# Fitting a nanobody to a Photorhabdus DUF2591 protein

How does a binder cover exposed aromatic and greasy side chains while satisfying the charges around them? That is the problem posed by this site on a DUF2591 domain-containing protein from Photorhabdus. The structures and binding effects described here may be plausible, but all are computed, not measured.

Target: MKIKTENLTGRALDYAVAICDGWSADYLDKNLDVMPKYSTEWSECGQLIEKYITALALHTKREYWIAGSGGYGTSWGETVQITVCREVVRKHIGDEVEIPDELQR

Starting nanobody: QVQLQESGGGLVQAGGSLRLSCAASGSISSDFPMGWYRQAPGKQRELVAVIRDERAYYADSVKGRFTISRDNAKNTVYLQMDSLRPEDTAVYYCNAVNFADGSLEYWGQGTQVTVSS

The two are predicted to dock like this:
Amino acid sequence: MKIKTENLTGRALDYAVAICDGWSADYLDKNLDVMPKYSTEWSECGQLIEKYITALALHTKREYWIAGSGGYGTSWGETVQITVCREVVRKHIGDEVEIPDELQR
Amino acid sequence: QVQLQESGGGLVQAGGSLRLSCAASGSISSDFPMGWYRQAPGKQRELVAVIRDERAYYADSVKGRFTISRDNAKNTVYLQMDSLRPEDTAVYYCNAVNFADGSLEYWGQGTQVTVSS
Repeated sequence: MKIKTENLTGRALDYAVAICDGWSADYLDKNLDVMPKYSTEWSECGQLIEKYITALALHTKREYWIAGSGGYGTSWGETVQITVCREVVRKHIGDEVEIPDELQR
Repeated sequence: QVQLQESGGGLVQAGGSLRLSCAASGSISSDFPMGWYRQAPGKQRELVAVIRDERAYYADSVKGRFTISRDNAKNTVYLQMDSLRPEDTAVYYCNAVNFADGSLEYWGQGTQVTVSS
């Protein structure tokens, strides 16, 4: 099922990031329990920031985060981890992502 | 190609510890996962732990009790199993997957772990 990248959260967002970060889809589909928690764990998010992110800022009213990876466009979210993850997905896959049914809301 | 050989299995009382080793005959990139599966009698094989690029990931049933590590100089992956329970009784298999080659899998022959109450 396709989900808009800007609406991705939780395990669905983690899956999309893992594909971008070089995990095999066949492997992940069989081993979802060991999928990295990019959107909730700082250590997993931190490696994404170093690899992919060129700009990260808190909005001037401190209501949300904004991330960019170069080129056109940015992503936003409630936490740094969600924002970074959405930007990685947007840059590598685009505005929509195919998510396994098991991970859908 | 790569051959995997497990060792370190045995019989242990509940609450005890064991350390499994998996020696590889060739190099596998650290960017590809190596790990451990287990299979109890009458059950499906299940993933226990995996290590990729120096980062470890665990099935929920073993988190906090098992630790996977890798010694690249020895081409060896370890599974430290602490606080063992009877339900951990299984044949433990070492596994490696080459993501670049159609997810080609390498399997060891397995080592028996038996946890008595």

Numbering runs sequentially along each chain, without an antibody scheme. The target offers W23, Y27, V34 and P36 for packing, amid polar D21, S24, N31, S43, E44 and Q47. The nanobody meets them with all three CDR loops and some framework. Every swap is in the nanobody, and each design is compared with the baseline, the best so far.

## Y57F and Y58W

How would you characterise these swaps' effect?

Prediction: Very unfavourable; binding suffers badly. In CDR2, Y57 packs against target W23, V34, P36 and E44 and hydrogen-bonds to E44, while Y58 only grazes D33 and V34. Phenylalanine lacks the bonding hydroxyl and tryptophan adds bulk, but no reliable pose emerges to show which matters.

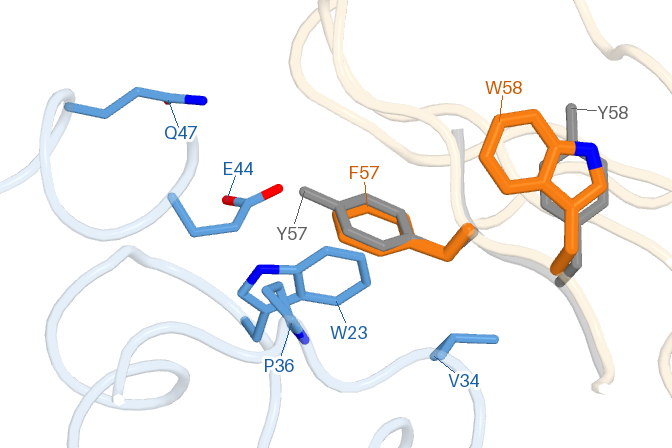
Y57F and Y58W near target W23, V34, P36 and E44, with old side chains gray, new ones orange and target residues blue. The close-ups each come from a single predicted structure, whose polar contacts are dashed; the description keeps to bonds found in a majority of the models.

## Y57F and F99L

Does this pair improve, impair or maintain binding?

Prediction: It likely impairs it severely. F99, in CDR3, lies against target W23, S24 and Y27. Shrinking it while removing the Y57 hydroxyl disturbs both loops flanking W23, and the placement becomes uncertain.

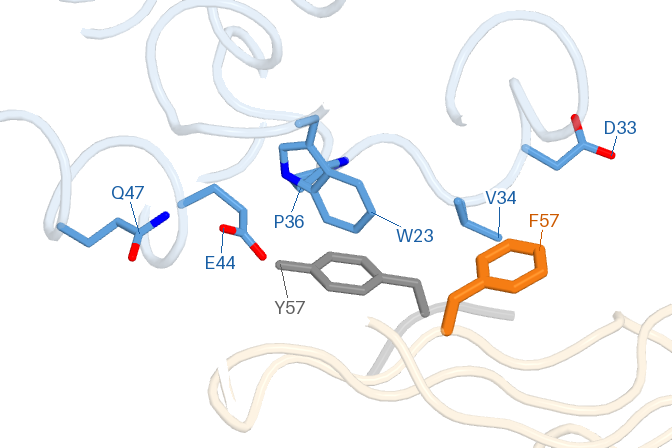
Y57F beside target W23, V34, P36 and E44.

## Y57S and S103A

Relative to the baseline, should these raise or lower binding?

Prediction: Lower it sharply, most likely. Serine lacks the reach of Y57, and alanine cannot reproduce the side-chain hydrogen bonding of CDR3's S103, which bonds to target S24. No dependable complex results.

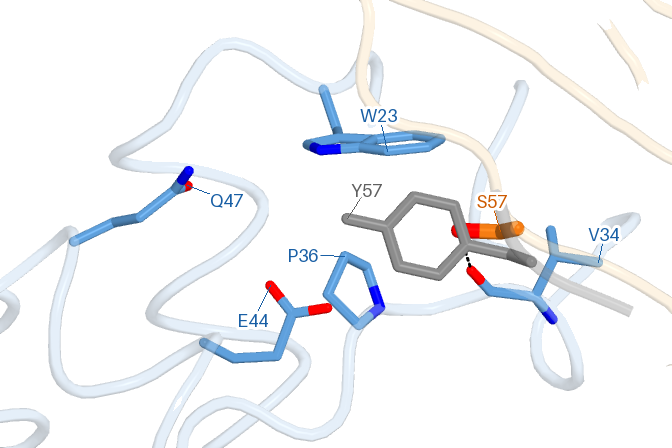
Y57S beside target W23, V34, P36 and E44.

## P33A and V97Y

What is their effect?

Prediction: Positive. P33 in CDR1 and V97 in CDR3 both start against target Y27. A33 makes no steady contact, but Y97 packs against Y27 and S24 and hydrogen-bonds to S24. Framework L47 also reaches Y27, while F99 and S103 let go of S24.

Tyrosine plausibly suits this spot by offering both a ring and a polar tip, though the swaps share the credit. This design becomes the baseline.

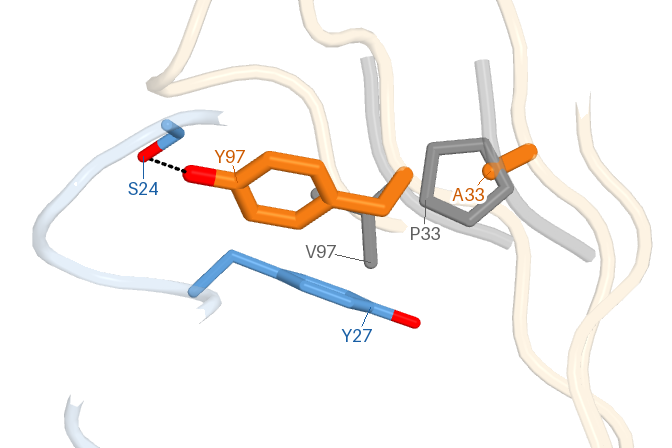
V97Y and P33A beside target S24 and Y27.

## R52Y and Y97W

Should you expect these to leave binding intact or change it?

Prediction: Change it, much for the worse. CDR2's R52 hydrogen-bonds to the target's D21 backbone and rests on W23. Tyrosine removes its charge and flexibility, while tryptophan removes the hydroxyl at 97. The design finds no convincing pose.

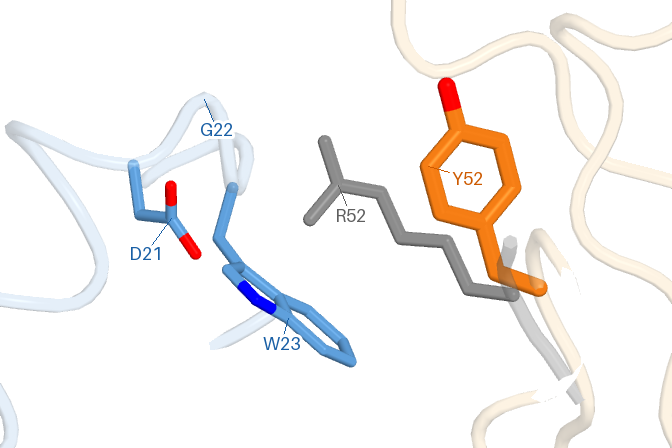
R52Y, laid onto the earlier design's pose, near target D21, G22 and W23.

## Y57V and Y58V

What sort of effect do two valines have?

Prediction: Neutral; binding is about the same. V57 loses target E44 but keeps W23, V34 and P36 and adds M35. V58 only brushes V34. Elsewhere, R55 gains a salt bridge to target D21, V50 shifts from V34 to Y27, and F99 regains S24. R52 loses its W23 packing and Y97 its S24 hydrogen bond.

These rearrangements may offset one another, so Y57's hydrogen bond appears dispensable in this setting. The baseline stays.

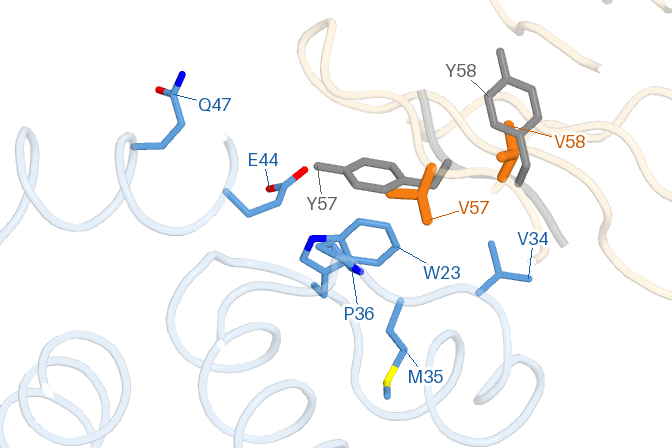
Y57V and Y58V near target W23, V34, M35, P36 and E44.

## R55G and Y57H

Is binding improved, impaired or maintained?

Prediction: Likely impaired, and heavily. CDR2's R55 forms a salt bridge with target E44, hydrogen-bonds to the S43 backbone and packs against Q47. Glycine discards that side chain, and histidine makes 57 smaller and more polar. No trustworthy pose remains.

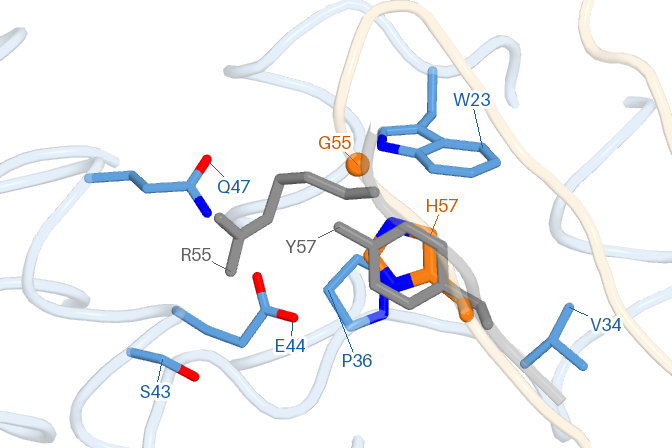
Y57H and R55G near target W23, S43, E44 and Q47.

## Y97V and F99L

Would these take binding above or below the baseline?

Prediction: Below, most likely. V97 keeps target Y27 but gives up the packing and hydrogen bond at S24. L99 touches W23 and Y27 just as F99 does. The contacts therefore point toward position 97, although neither swap is tested alone.

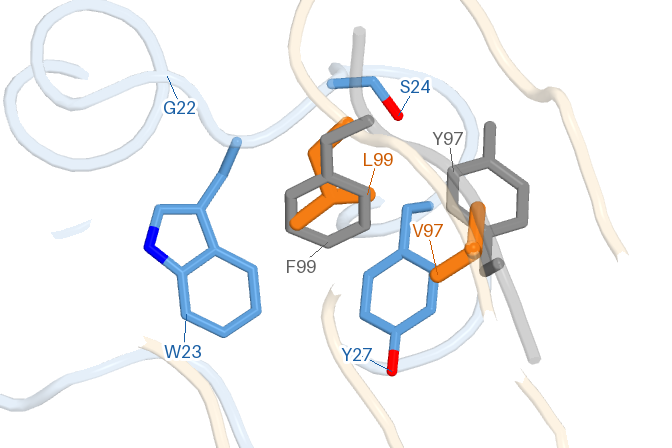
F99L and Y97V beside target W23, S24 and Y27.

## R52K and F99R

What is the effect?

Prediction: Negative, strongly so. Lysine keeps the charge at 52 but lacks arginine's flat, multi-donor tip for target D21 and W23. R99 brings charge to a packing position by W23 and Y27. Either could explain the failure to settle into a pose.

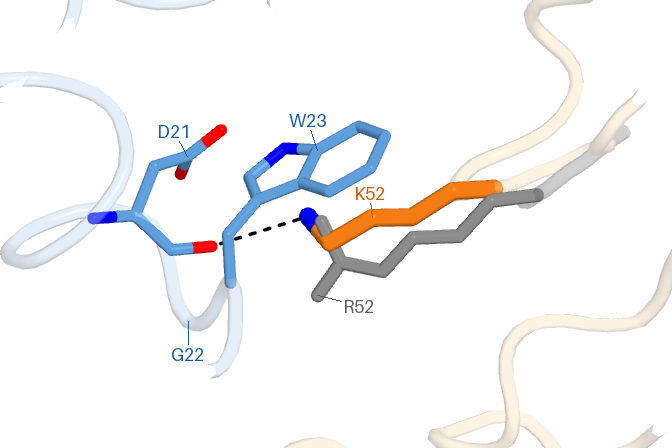
R52K near target D21, G22 and W23.

## R55Q and A59P

Does binding stay intact or change?

Prediction: It changes, greatly for the worse. Q55 packs against and hydrogen-bonds to target Q47, but loses the E44 salt bridge and the S43 backbone bond. In CDR2, P59 skims D33 and V34 as alanine does. Lost charge pairing is a reasonable suspect, though proline may also strain the backbone.

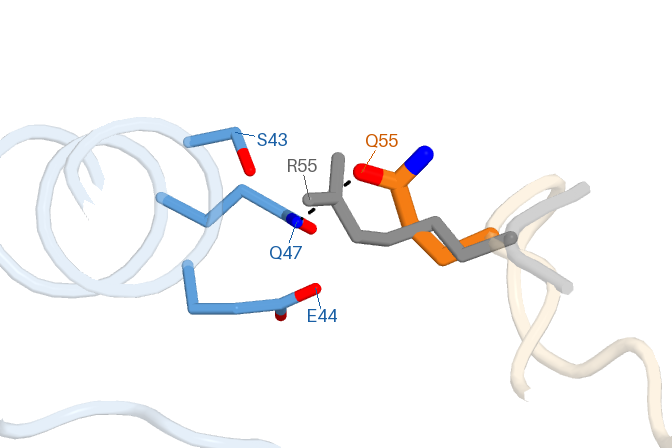
R55Q beside target S43, E44 and Q47.

## R55K and Y57M

How would you describe this pair's effect?

Prediction: Very unfavourable; binding suffers. Lysine may struggle to span target S43 and E44 as arginine does, and methionine replaces the ring against W23 and P36 with a flexible chain. With no reliable pose, the cause stays open.

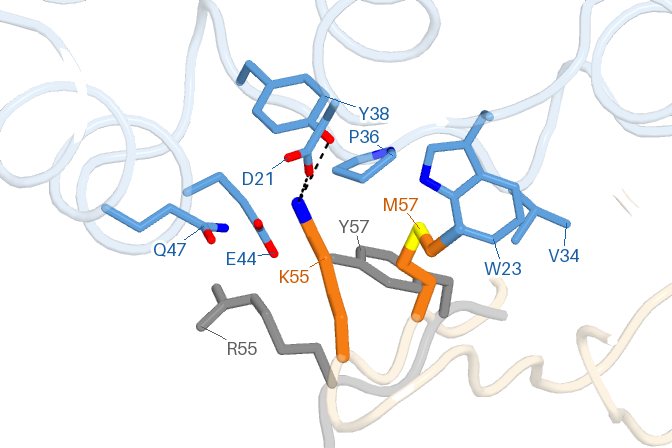
Y57M and R55K near target W23, V34, P36, E44 and Q47.

## Y58F and F99V

Will these improve, impair or maintain binding?

Prediction: They likely impair it greatly. Y58 hardly meets the target, whereas valine at 99 may be too short to cover target W23 and Y27. No clear pose is available to check this.

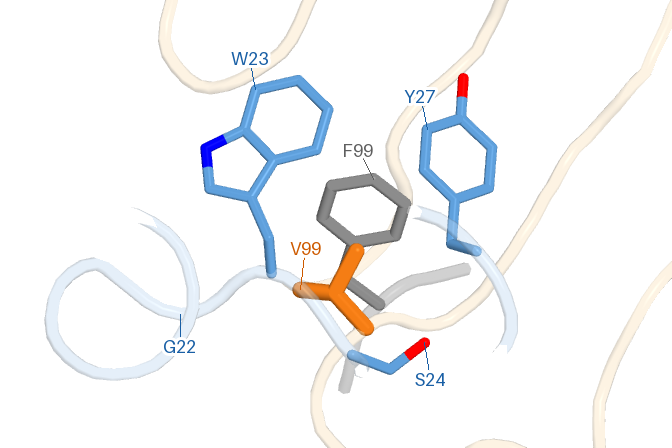
F99V near target W23, S24 and Y27.

## V50Y and R52S

Should binding rise or fall from the baseline?

Prediction: Fall steeply, most likely. CDR2's V50 sits against target V34, where tyrosine could crowd the interface. Serine probably cannot span D21 and W23 as R52 does. The placement is again unresolved.

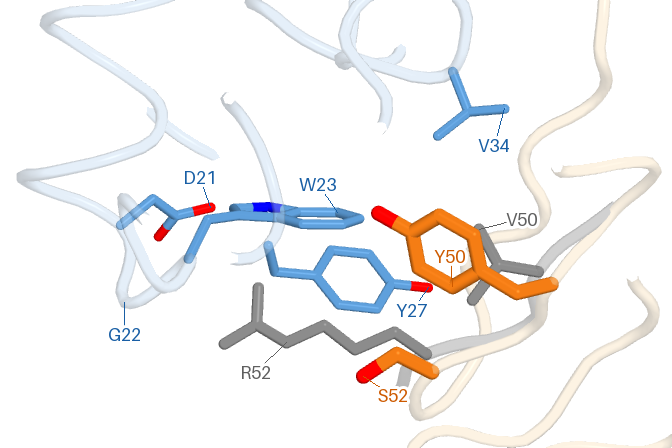
R52S and V50Y, laid onto the earlier design's pose, near target D21, W23, Y27 and V34.

## V50E and F99Y

What verdict sums up their effect?

Prediction: Negative, by a wide margin. Glutamate puts a charge beside greasy target V34, and tyrosine adds a hydroxyl near W23 and Y27. Burying either without a partner could be costly, and no credible pose appears.

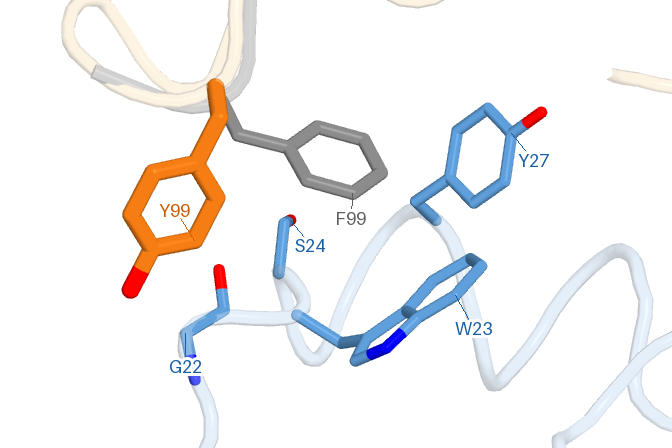
F99Y, laid onto the earlier design's pose, near target W23, S24 and Y27.

## R52L and Y58F

Would you expect binding to hold or change?

Prediction: Change, far for the worse. Leucine might pack against target W23, but its side chain cannot hydrogen-bond to the D21 backbone. Y58F alters a marginal contact. The pose is uncertain, as with every replacement of R52 here, though each has a companion swap.

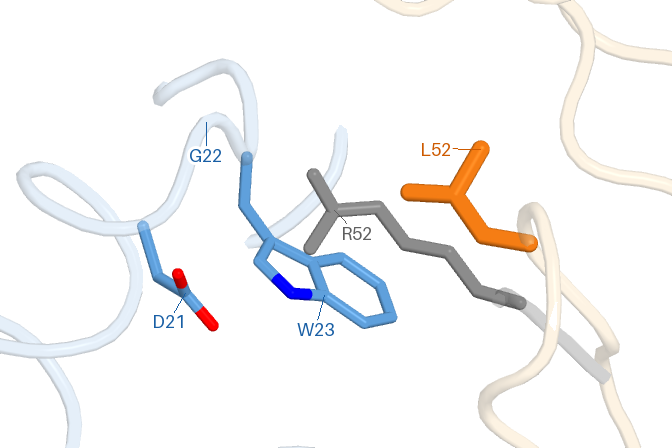
R52L near target D21, G22 and W23.

## A59L and F99L

How would you characterise two leucines here?

Prediction: Favourable; binding improves. Where A59 barely reaches the target, L59 packs against V34, while V50 and Y57 release that residue. L99 retains W23 and Y27. Since F99L also appears in poorer designs, better coverage of V34 is a plausible explanation, but it is not isolated. Both swaps carry forward.

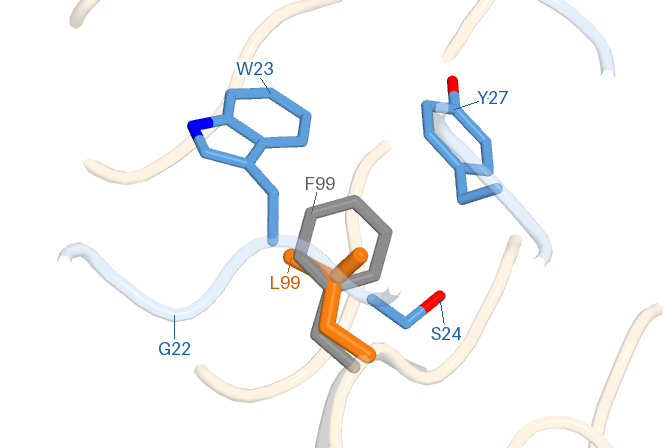
F99L beside target W23, S24 and Y27.

## What this target wants

The best design carries P33A, A59L, V97Y and F99L. It is predicted to bind far better than the start, with a confidently modelled interface.

Final nanobody: QVQLQESGGGLVQAGGSLRLSCAASGSISSDFAMGWYRQAPGKQRELVAVIRDERAYYLDSVKGRFTISRDNAKNTVYLQMDSLRPEDTAVYYCNAYNLADGSLEYWGQGTQVTVSS

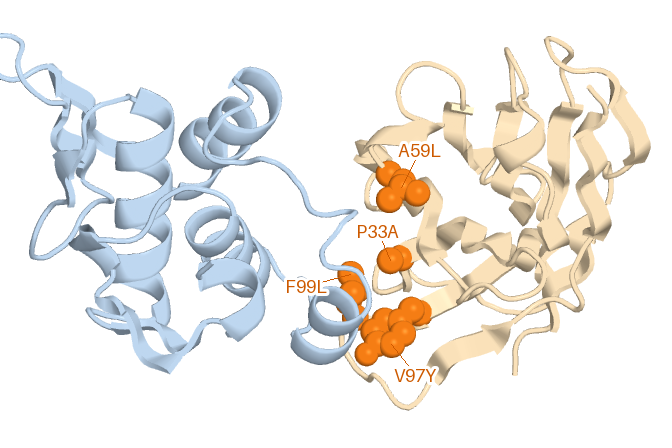
The whole final complex, with the target pale blue, the nanobody pale orange and side chains that differ from the start as orange spheres.

The predictions favor arginine at binder position 52, for the target's D21 backbone and W23, and at 55, for S43 and E44. They favor tyrosine at 97 against target S24 and Y27, leucine at 59 against V34, and leucine or phenylalanine at 99 against W23 and Y27. Binder Y57 covers target W23 and P36 and bonds to E44. Valine is tolerated there alongside Y58V, and the contacts do not explain why closer substitutes fare poorly in their pairings.

The framework contributes too: binder L47 packs against target Y27, N31 and V34, Y37 hydrogen-bonds to N31, and D60 and K63 pair with K37 and E41 respectively, although K63 also sits near the like-charged K37.

The predictions argue against replacing either arginine, even with lysine, adding bulk or charge at 50, and making 99 polar or as short as valine. Because every swap comes paired, these preferences remain inferences.